# Minibinder variants against holo-[acyl-carrier-protein] synthase

Target sequence: MILGIGTDLCDIRRIENSLERFGERFTHRVFTDGEREKCDRRAARGPSYARRFAAKEACAKALGTGMSQGVFWRDMEVINAASGQPTLRLTGGAREHLARMVPPGHEARLHVTLTDEPPLAQAFVIIEAVPVAGAS

Starting binder: SPDYSGLPLYPQIVLDEFDRLMRALAAVFRANGSDPVAAVNRVFDAYAVNNDFVEVIAELVGASDPRYRLLKRLYDRVEASGLASEERRRHR

All structures here are computed models, and every binding outcome is a prediction drawn from them, not a measurement.

## Round 1: phenylalanine in place of Glu17

Phenylalanine in place of the binder's Glu17 is predicted to impair binding severely. In helix 1, the glutamate forms a salt bridge with target Arg29. The ring rests against target Arg29 and Phe72, but apparently cannot make up for the lost charge pair. The starting design remains the template, the running best on which each replacement is made.

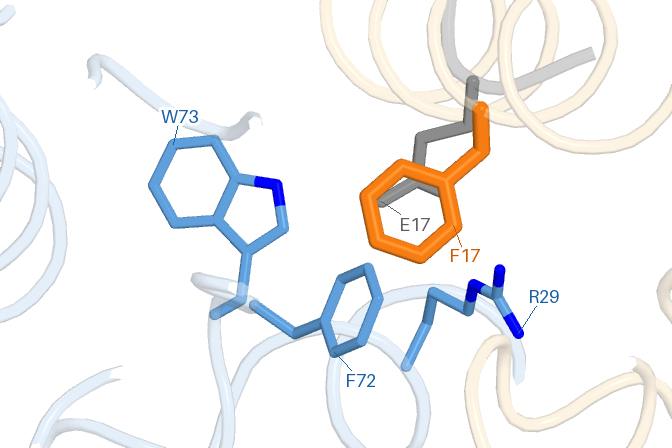
Phenylalanine (orange) in place of Glu17 (gray), with target Arg29, Phe72 and Trp73 (blue). The close-ups each come from a single predicted structure, whose polar contacts are dashed; the text counts only contacts that most of the models share.

## Round 2: tryptophan in place of Leu9

With tryptophan in place of Leu9 in helix 1, the modelled interface deteriorates sharply. Leucine nestles among target Arg14, Ile15, Phe26 and Phe53, while tryptophan trades Phe26 for Cys10. Binder Tyr10 and Gln12 also lose their hydrogen bonds to the target, suggesting that the bulky ring displaces its neighbours.

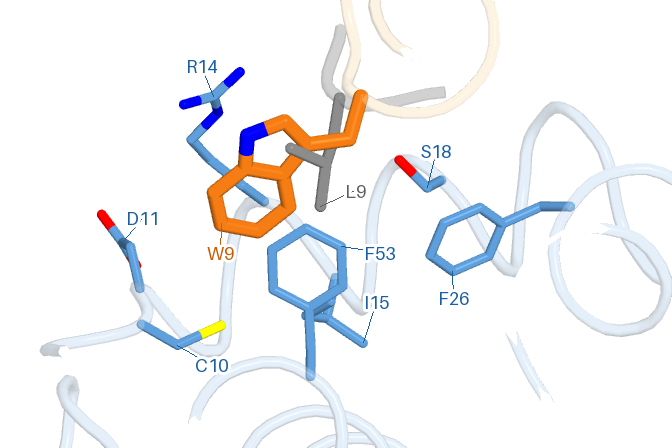
Tryptophan in place of Leu9, with target Cys10, Arg14, Ile15, Phe26 and Phe53.

## Round 3: tryptophan in place of Glu17, glycine in place of Glu59

These replacements are expected to reduce affinity greatly. They remove the salt bridges from helix 1 to target Arg29 and from helix 3 to target Arg25. The variant has no reliable placement on the target, so its new contacts are unknown.

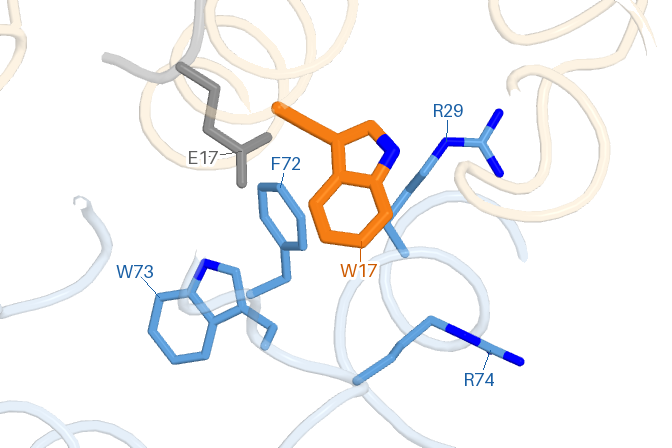
Tryptophan in place of Glu17, with target Arg29, Phe72, Trp73 and Arg74.

## Round 4: threonine in place of Tyr10

Threonine in place of Tyr10 is predicted to impair binding heavily, leaving the pose uncertain. The helix 1 tyrosine lies against target Phe22, Arg25, Phe26 and Arg29, with a backbone hydrogen bond to Ser18. Threonine is probably too short to cover this patch.

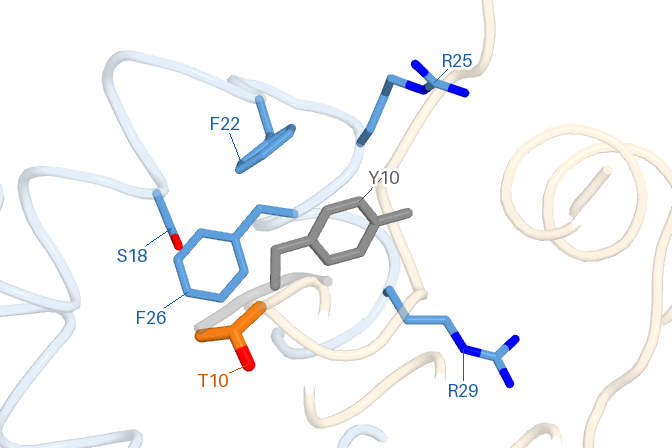
Threonine in place of Tyr10, overlaid on the template's pose, with target Ser18, Phe22, Arg25, Phe26 and Arg29.

## Round 5: glutamine in place of Leu9, histidine in place of Tyr10

Expected affinity falls steeply with this pair, and no dependable pose emerges. Both replacements make helix 1 more polar where it meets target Ile15, Phe22, Phe26 and Phe53, plausibly a poor match for those hydrophobic side chains.

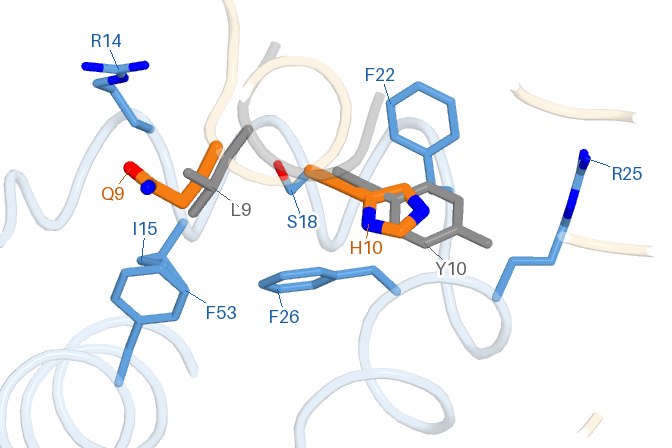
Glutamine and histidine in place of Leu9 and Tyr10, with target Ile15, Phe22, Phe26 and Phe53.

## Round 6: asparagine in place of Gly6, arginine in place of Gln12

Predicted binding is essentially unchanged, and the template stays. Loop position 6 has no lasting target contact with either residue. In helix 1, a hydrogen bond to target Arg14 gives way to a nearby like charge, and binder Leu9 loses touch with target Phe26. The contacts do not explain why this costs so little.

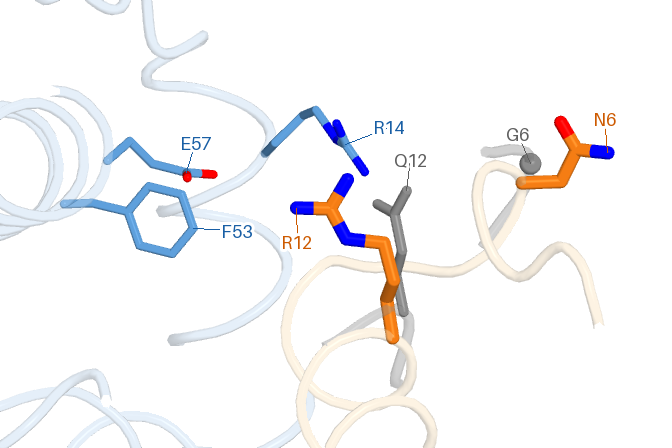
Asparagine and arginine in place of Gly6 and Gln12, with target Arg14, Phe53 and Glu57.

## Round 7: proline in place of Tyr47, histidine in place of Ala48

The modelled interface deteriorates badly, with no trustworthy pose. In the template, Tyr47 in helix 2 and Ala48 in the following loop make backbone hydrogen bonds to target Arg29, and the tyrosine touches target Phe72. Either replacement could disturb this arrangement, although proline is particularly apt to distort a helix.

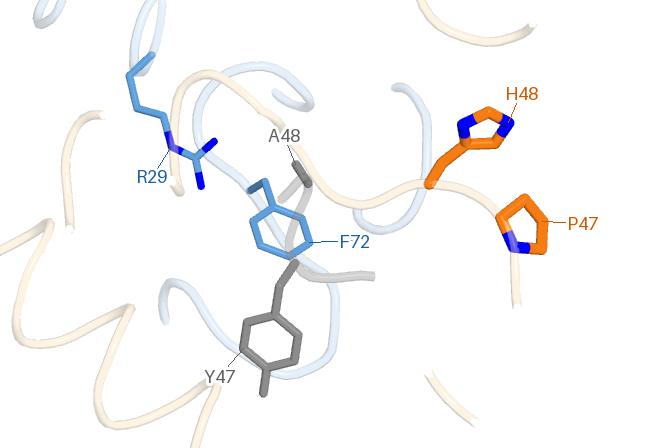
Proline and histidine in place of Tyr47 and Ala48, overlaid on the template's pose, with target Arg29 and Phe72.

## Round 8: histidine in place of Ala48

On its own, histidine in place of Ala48 is predicted to improve binding, and it joins the template. The backbone bond to target Arg29 persists, while the ring reaches target Phe72 and hydrogen-bonds to Asp75. These additions likely explain the gain, and they point to proline as the problem in round 7.

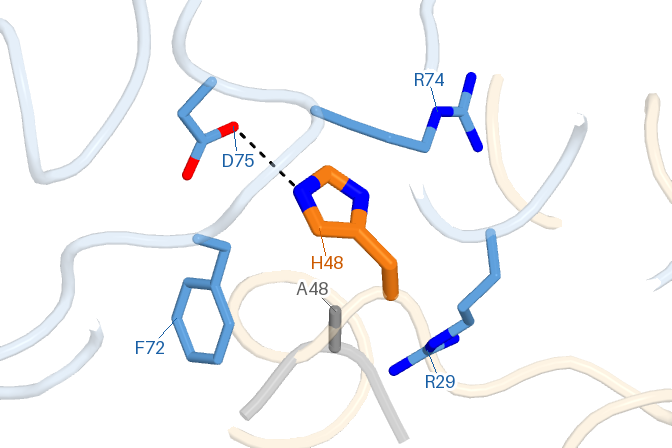
Histidine in place of Ala48, with target Arg29, Phe72, Arg74 and Asp75.

## Round 9: glutamine in place of Leu9, tyrosine in place of Gln12

This pair is expected to reduce affinity drastically. Gln9 hydrogen-bonds to target Arg14 and Ser18 but loses Phe26, while Tyr12 makes no steady contact. Further hydrogen bonds from binder Leu7 and Tyr10 do not rescue the variant, perhaps because burying an amide among hydrophobic residues costs too much.

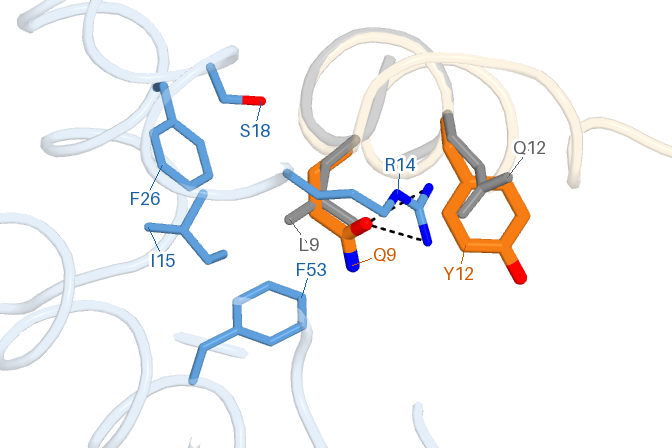
Glutamine and tyrosine in place of Leu9 and Gln12, with target Arg14, Ile15, Ser18, Phe26 and Phe53.

## Round 10: histidine in place of Glu87, arginine in place of His91

These helix 5 replacements leave predicted binding about level and are not kept. His87 gives up a salt bridge with target Arg74, and Arg91 exchanges a hydrogen bond and packing there for a neighbouring like charge. This helix's hold on the arginine seems to matter little.

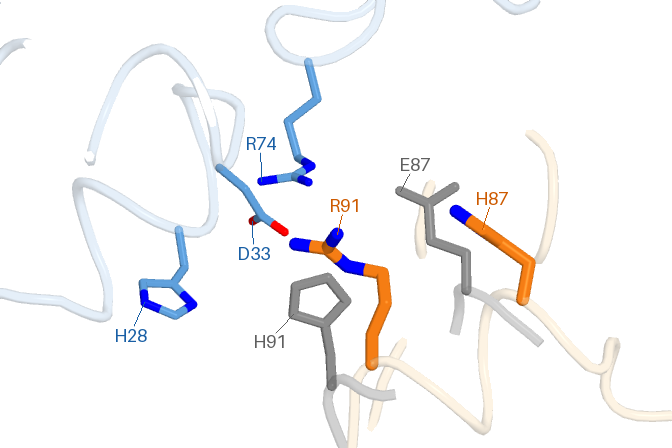
Histidine and arginine in place of Glu87 and His91, with target His28, Asp33 and Arg74.

## Round 11: aspartate in place of Leu9, lysine in place of Tyr47

Together these are predicted to impair binding severely, and the binder cannot be placed with confidence. Both put charge where the template meets hydrophobic target residues: Ile15, Phe26 and Phe53 at position 9, and Phe72 at position 47. Either could be responsible.

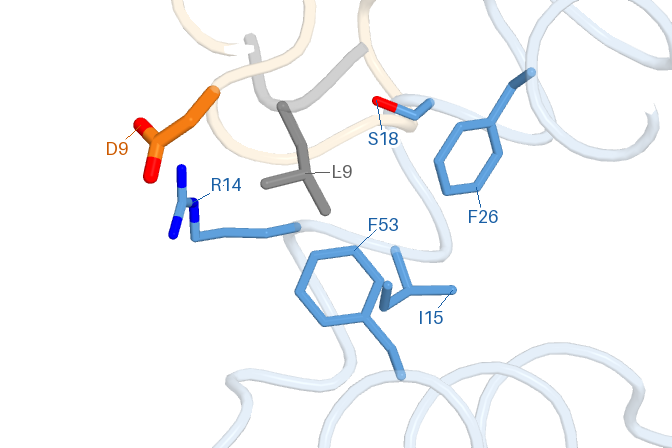
Aspartate in place of Leu9, overlaid on the template's pose, with target Arg14, Ile15, Phe26 and Phe53.

## Round 12: aspartate in place of Glu59

Expected affinity holds steady with aspartate in place of Glu59, so the template keeps glutamate. The shorter acid still pairs with target Arg25, which binder Asp52 and Glu55 now also contact. Side-chain length appears unimportant for this salt bridge.

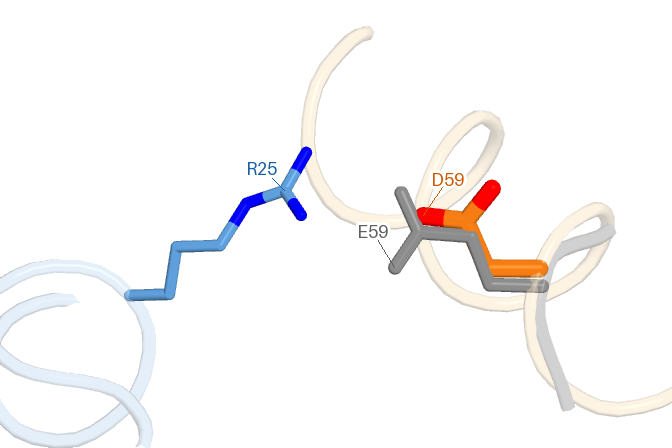
Aspartate in place of Glu59, with target Arg25.

## Round 13: threonine in place of Phe53

The modelled interface deteriorates with threonine in place of the binder's Phe53. This helix 3 ring leans on target Arg29, whereas threonine offers a hydrogen bond. A broad aromatic face seems to suit that arginine better than a small polar group.

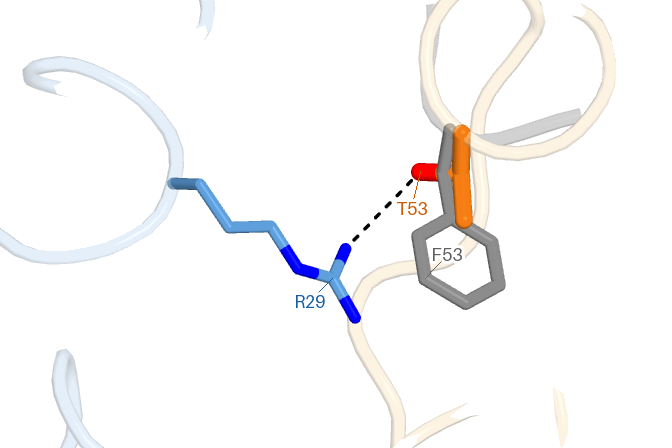
Threonine in place of binder Phe53, with target Arg29.

## Round 14: aspartate in place of Glu17, alanine in place of Tyr47

This pair is expected to enhance affinity, and both enter the template. Asp17 keeps the salt bridge to target Arg29 and adds contact with Phe72, while Ala47 retains the tyrosine's partners. Binder Ile13 now reaches target Val30, and binder Arg20 gains contacts with target Met67 and Val71. Smaller side chains may let the binder settle closer, though neither can be credited alone.

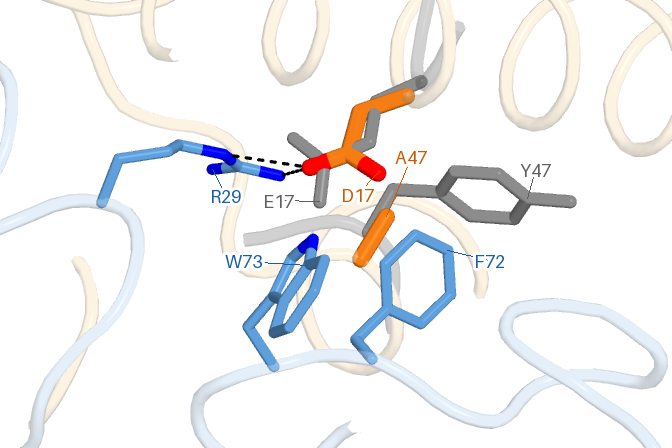
Aspartate and alanine in place of Glu17 and Tyr47, with target Arg29, Phe72 and Trp73.

## Round 15: leucine in place of Ala47, serine in place of Glu59

The combination is predicted to impair binding. Binder positions 17, 20 and 47 all lose contact with target Phe72, which suggests a poorer fit around that loop. Ser59 also forfeits the salt bridge to target Arg25, although binder Glu55 takes it up.

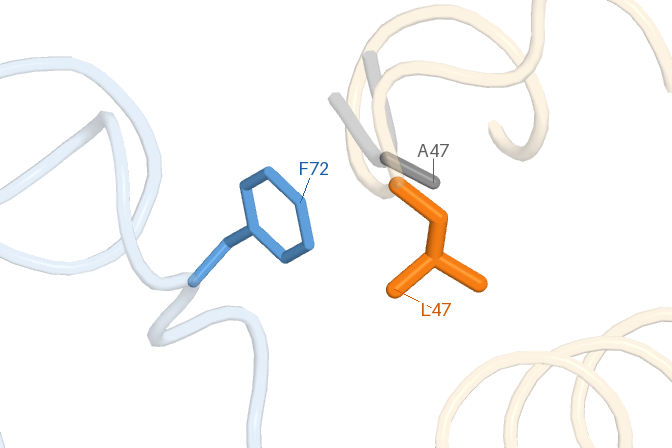
Leucine in place of Ala47, with target Phe72.

## Round 16: glutamate in place of Tyr10, methionine in place of Ile13

With these helix 1 replacements, the modelled interface deteriorates greatly and the binder sits differently. Glu10 pairs with target Arg14, while Met13 leaves target Val30, Phe53 and Trp73 for the patch the tyrosine vacates. The shift may reflect that patch's preference for hydrophobic cover.

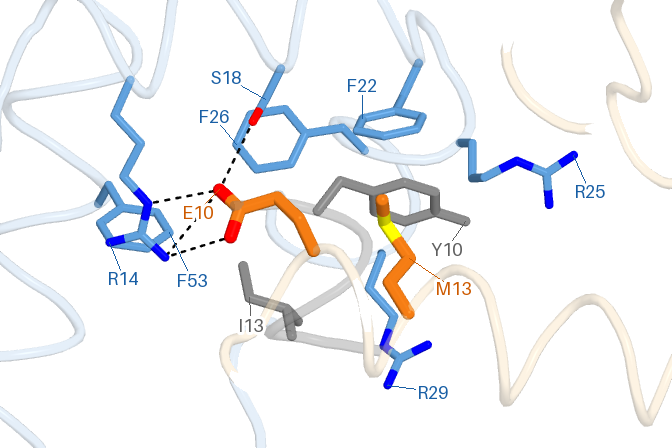
Glutamate and methionine in place of Tyr10 and Ile13, with target Arg14, Phe22, Arg25, Phe26 and Arg29.

## Round 17: histidine in place of Arg20, aspartate in place of Val56

These replacements are predicted to improve binding, and both are carried forward. From helix 1, Arg20 hydrogen-bonds to the target backbone at Met67 and Val71. His20 does so at Met67, Gln69 and Gly70, lying along the loop. In helix 3, Asp56 adds a salt bridge to valine's contact with target Arg25, which also gains binder Glu55 as a partner and loses Glu59. Either site could supply the benefit.

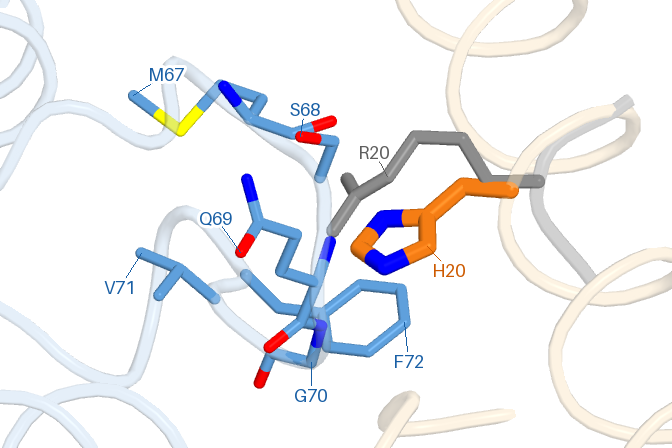
Histidine in place of Arg20, with the target loop from Met67 to Phe72.

## Round 18: glutamine in place of Ala47

Glutamine in place of Ala47 is expected to reduce affinity. Its own target partners are unchanged, but binder His20 loses its bonds to target Gln69 and Gly70, and binder Ile13 loses target Phe26. The longer side chain may nudge helix 1 out of position.

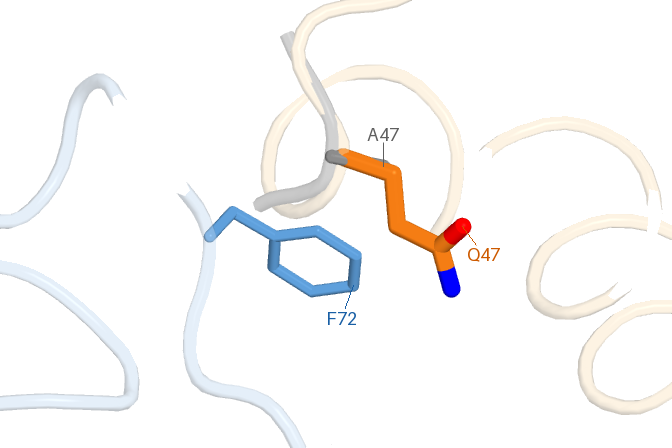
Glutamine in place of Ala47, with target Phe72.

## Round 19: arginine in place of Val49, glutamate in place of Asp52

The modelled interface deteriorates with this pair. Loop position 49 only grazes target Arg29 either way. In helix 3, Glu52 still touches target Arg25 but lacks aspartate's salt bridge and backbone hydrogen bond. The longer acid may fit poorly, or the added positive charge may interfere.

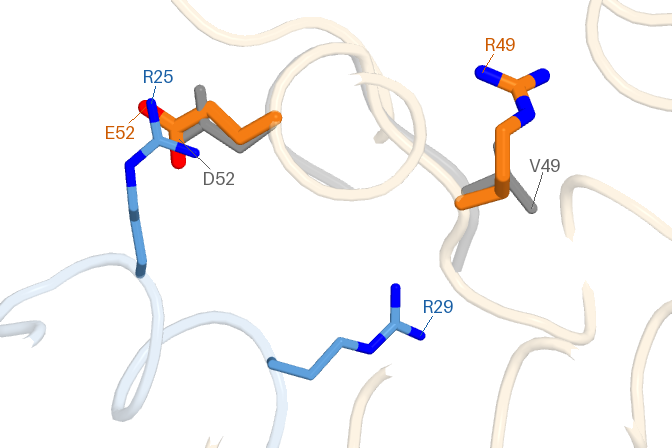
Arginine and glutamate in place of Val49 and Asp52, with target Arg25 and Arg29.

## The final template and what the target wants

The best design comes from round 17. It carries Asp17, His20, Ala47, His48 and Asp56, and is predicted to bind far better than the start, with a confidently modelled interface.

Final binder: SPDYSGLPLYPQIVLDDFDHLMRALAAVFRANGSDPVAAVNRVFDAAHVNNDFVEDIAELVGASDPRYRLLKRLYDRVEASGLASEERRRHR

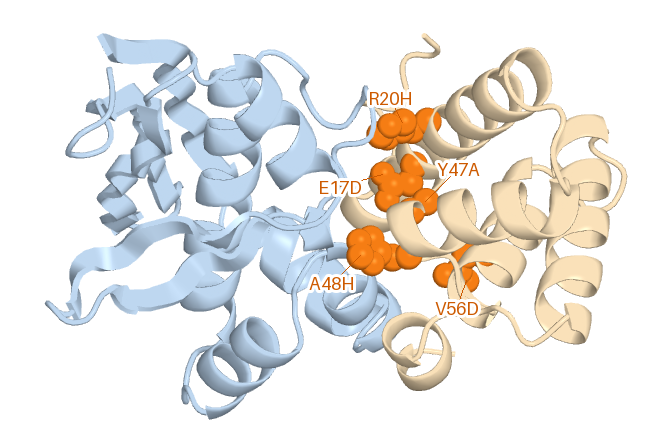
The final complex, with the target pale blue, the binder pale orange and side chains that differ from the start as orange spheres.

The predictions favor a hydrophobic face on helix 1, with leucine at 9, tyrosine at 10 and isoleucine at 13 covering target Phe22, Phe26, Phe53 and Trp73. Around target Arg29, they favor an acid at binder position 17, an aromatic ring at 53 and backbone hydrogen bonds from 47 and 48. Small alanine suits position 47, histidine at 48 reaches target Asp75, and histidine at 20 follows the backbone of the target's loop. Target Arg25 is best met by acids on helix 3, here at 52, 55 and 56.

The predictions disfavor tryptophan at 9, threonine at 10 or 53, phenylalanine at 17, and glutamine in place of alanine at 47. Paired replacements also caution, less directly, against polar side chains at 9, proline or lysine at 47, and a longer acid at 52.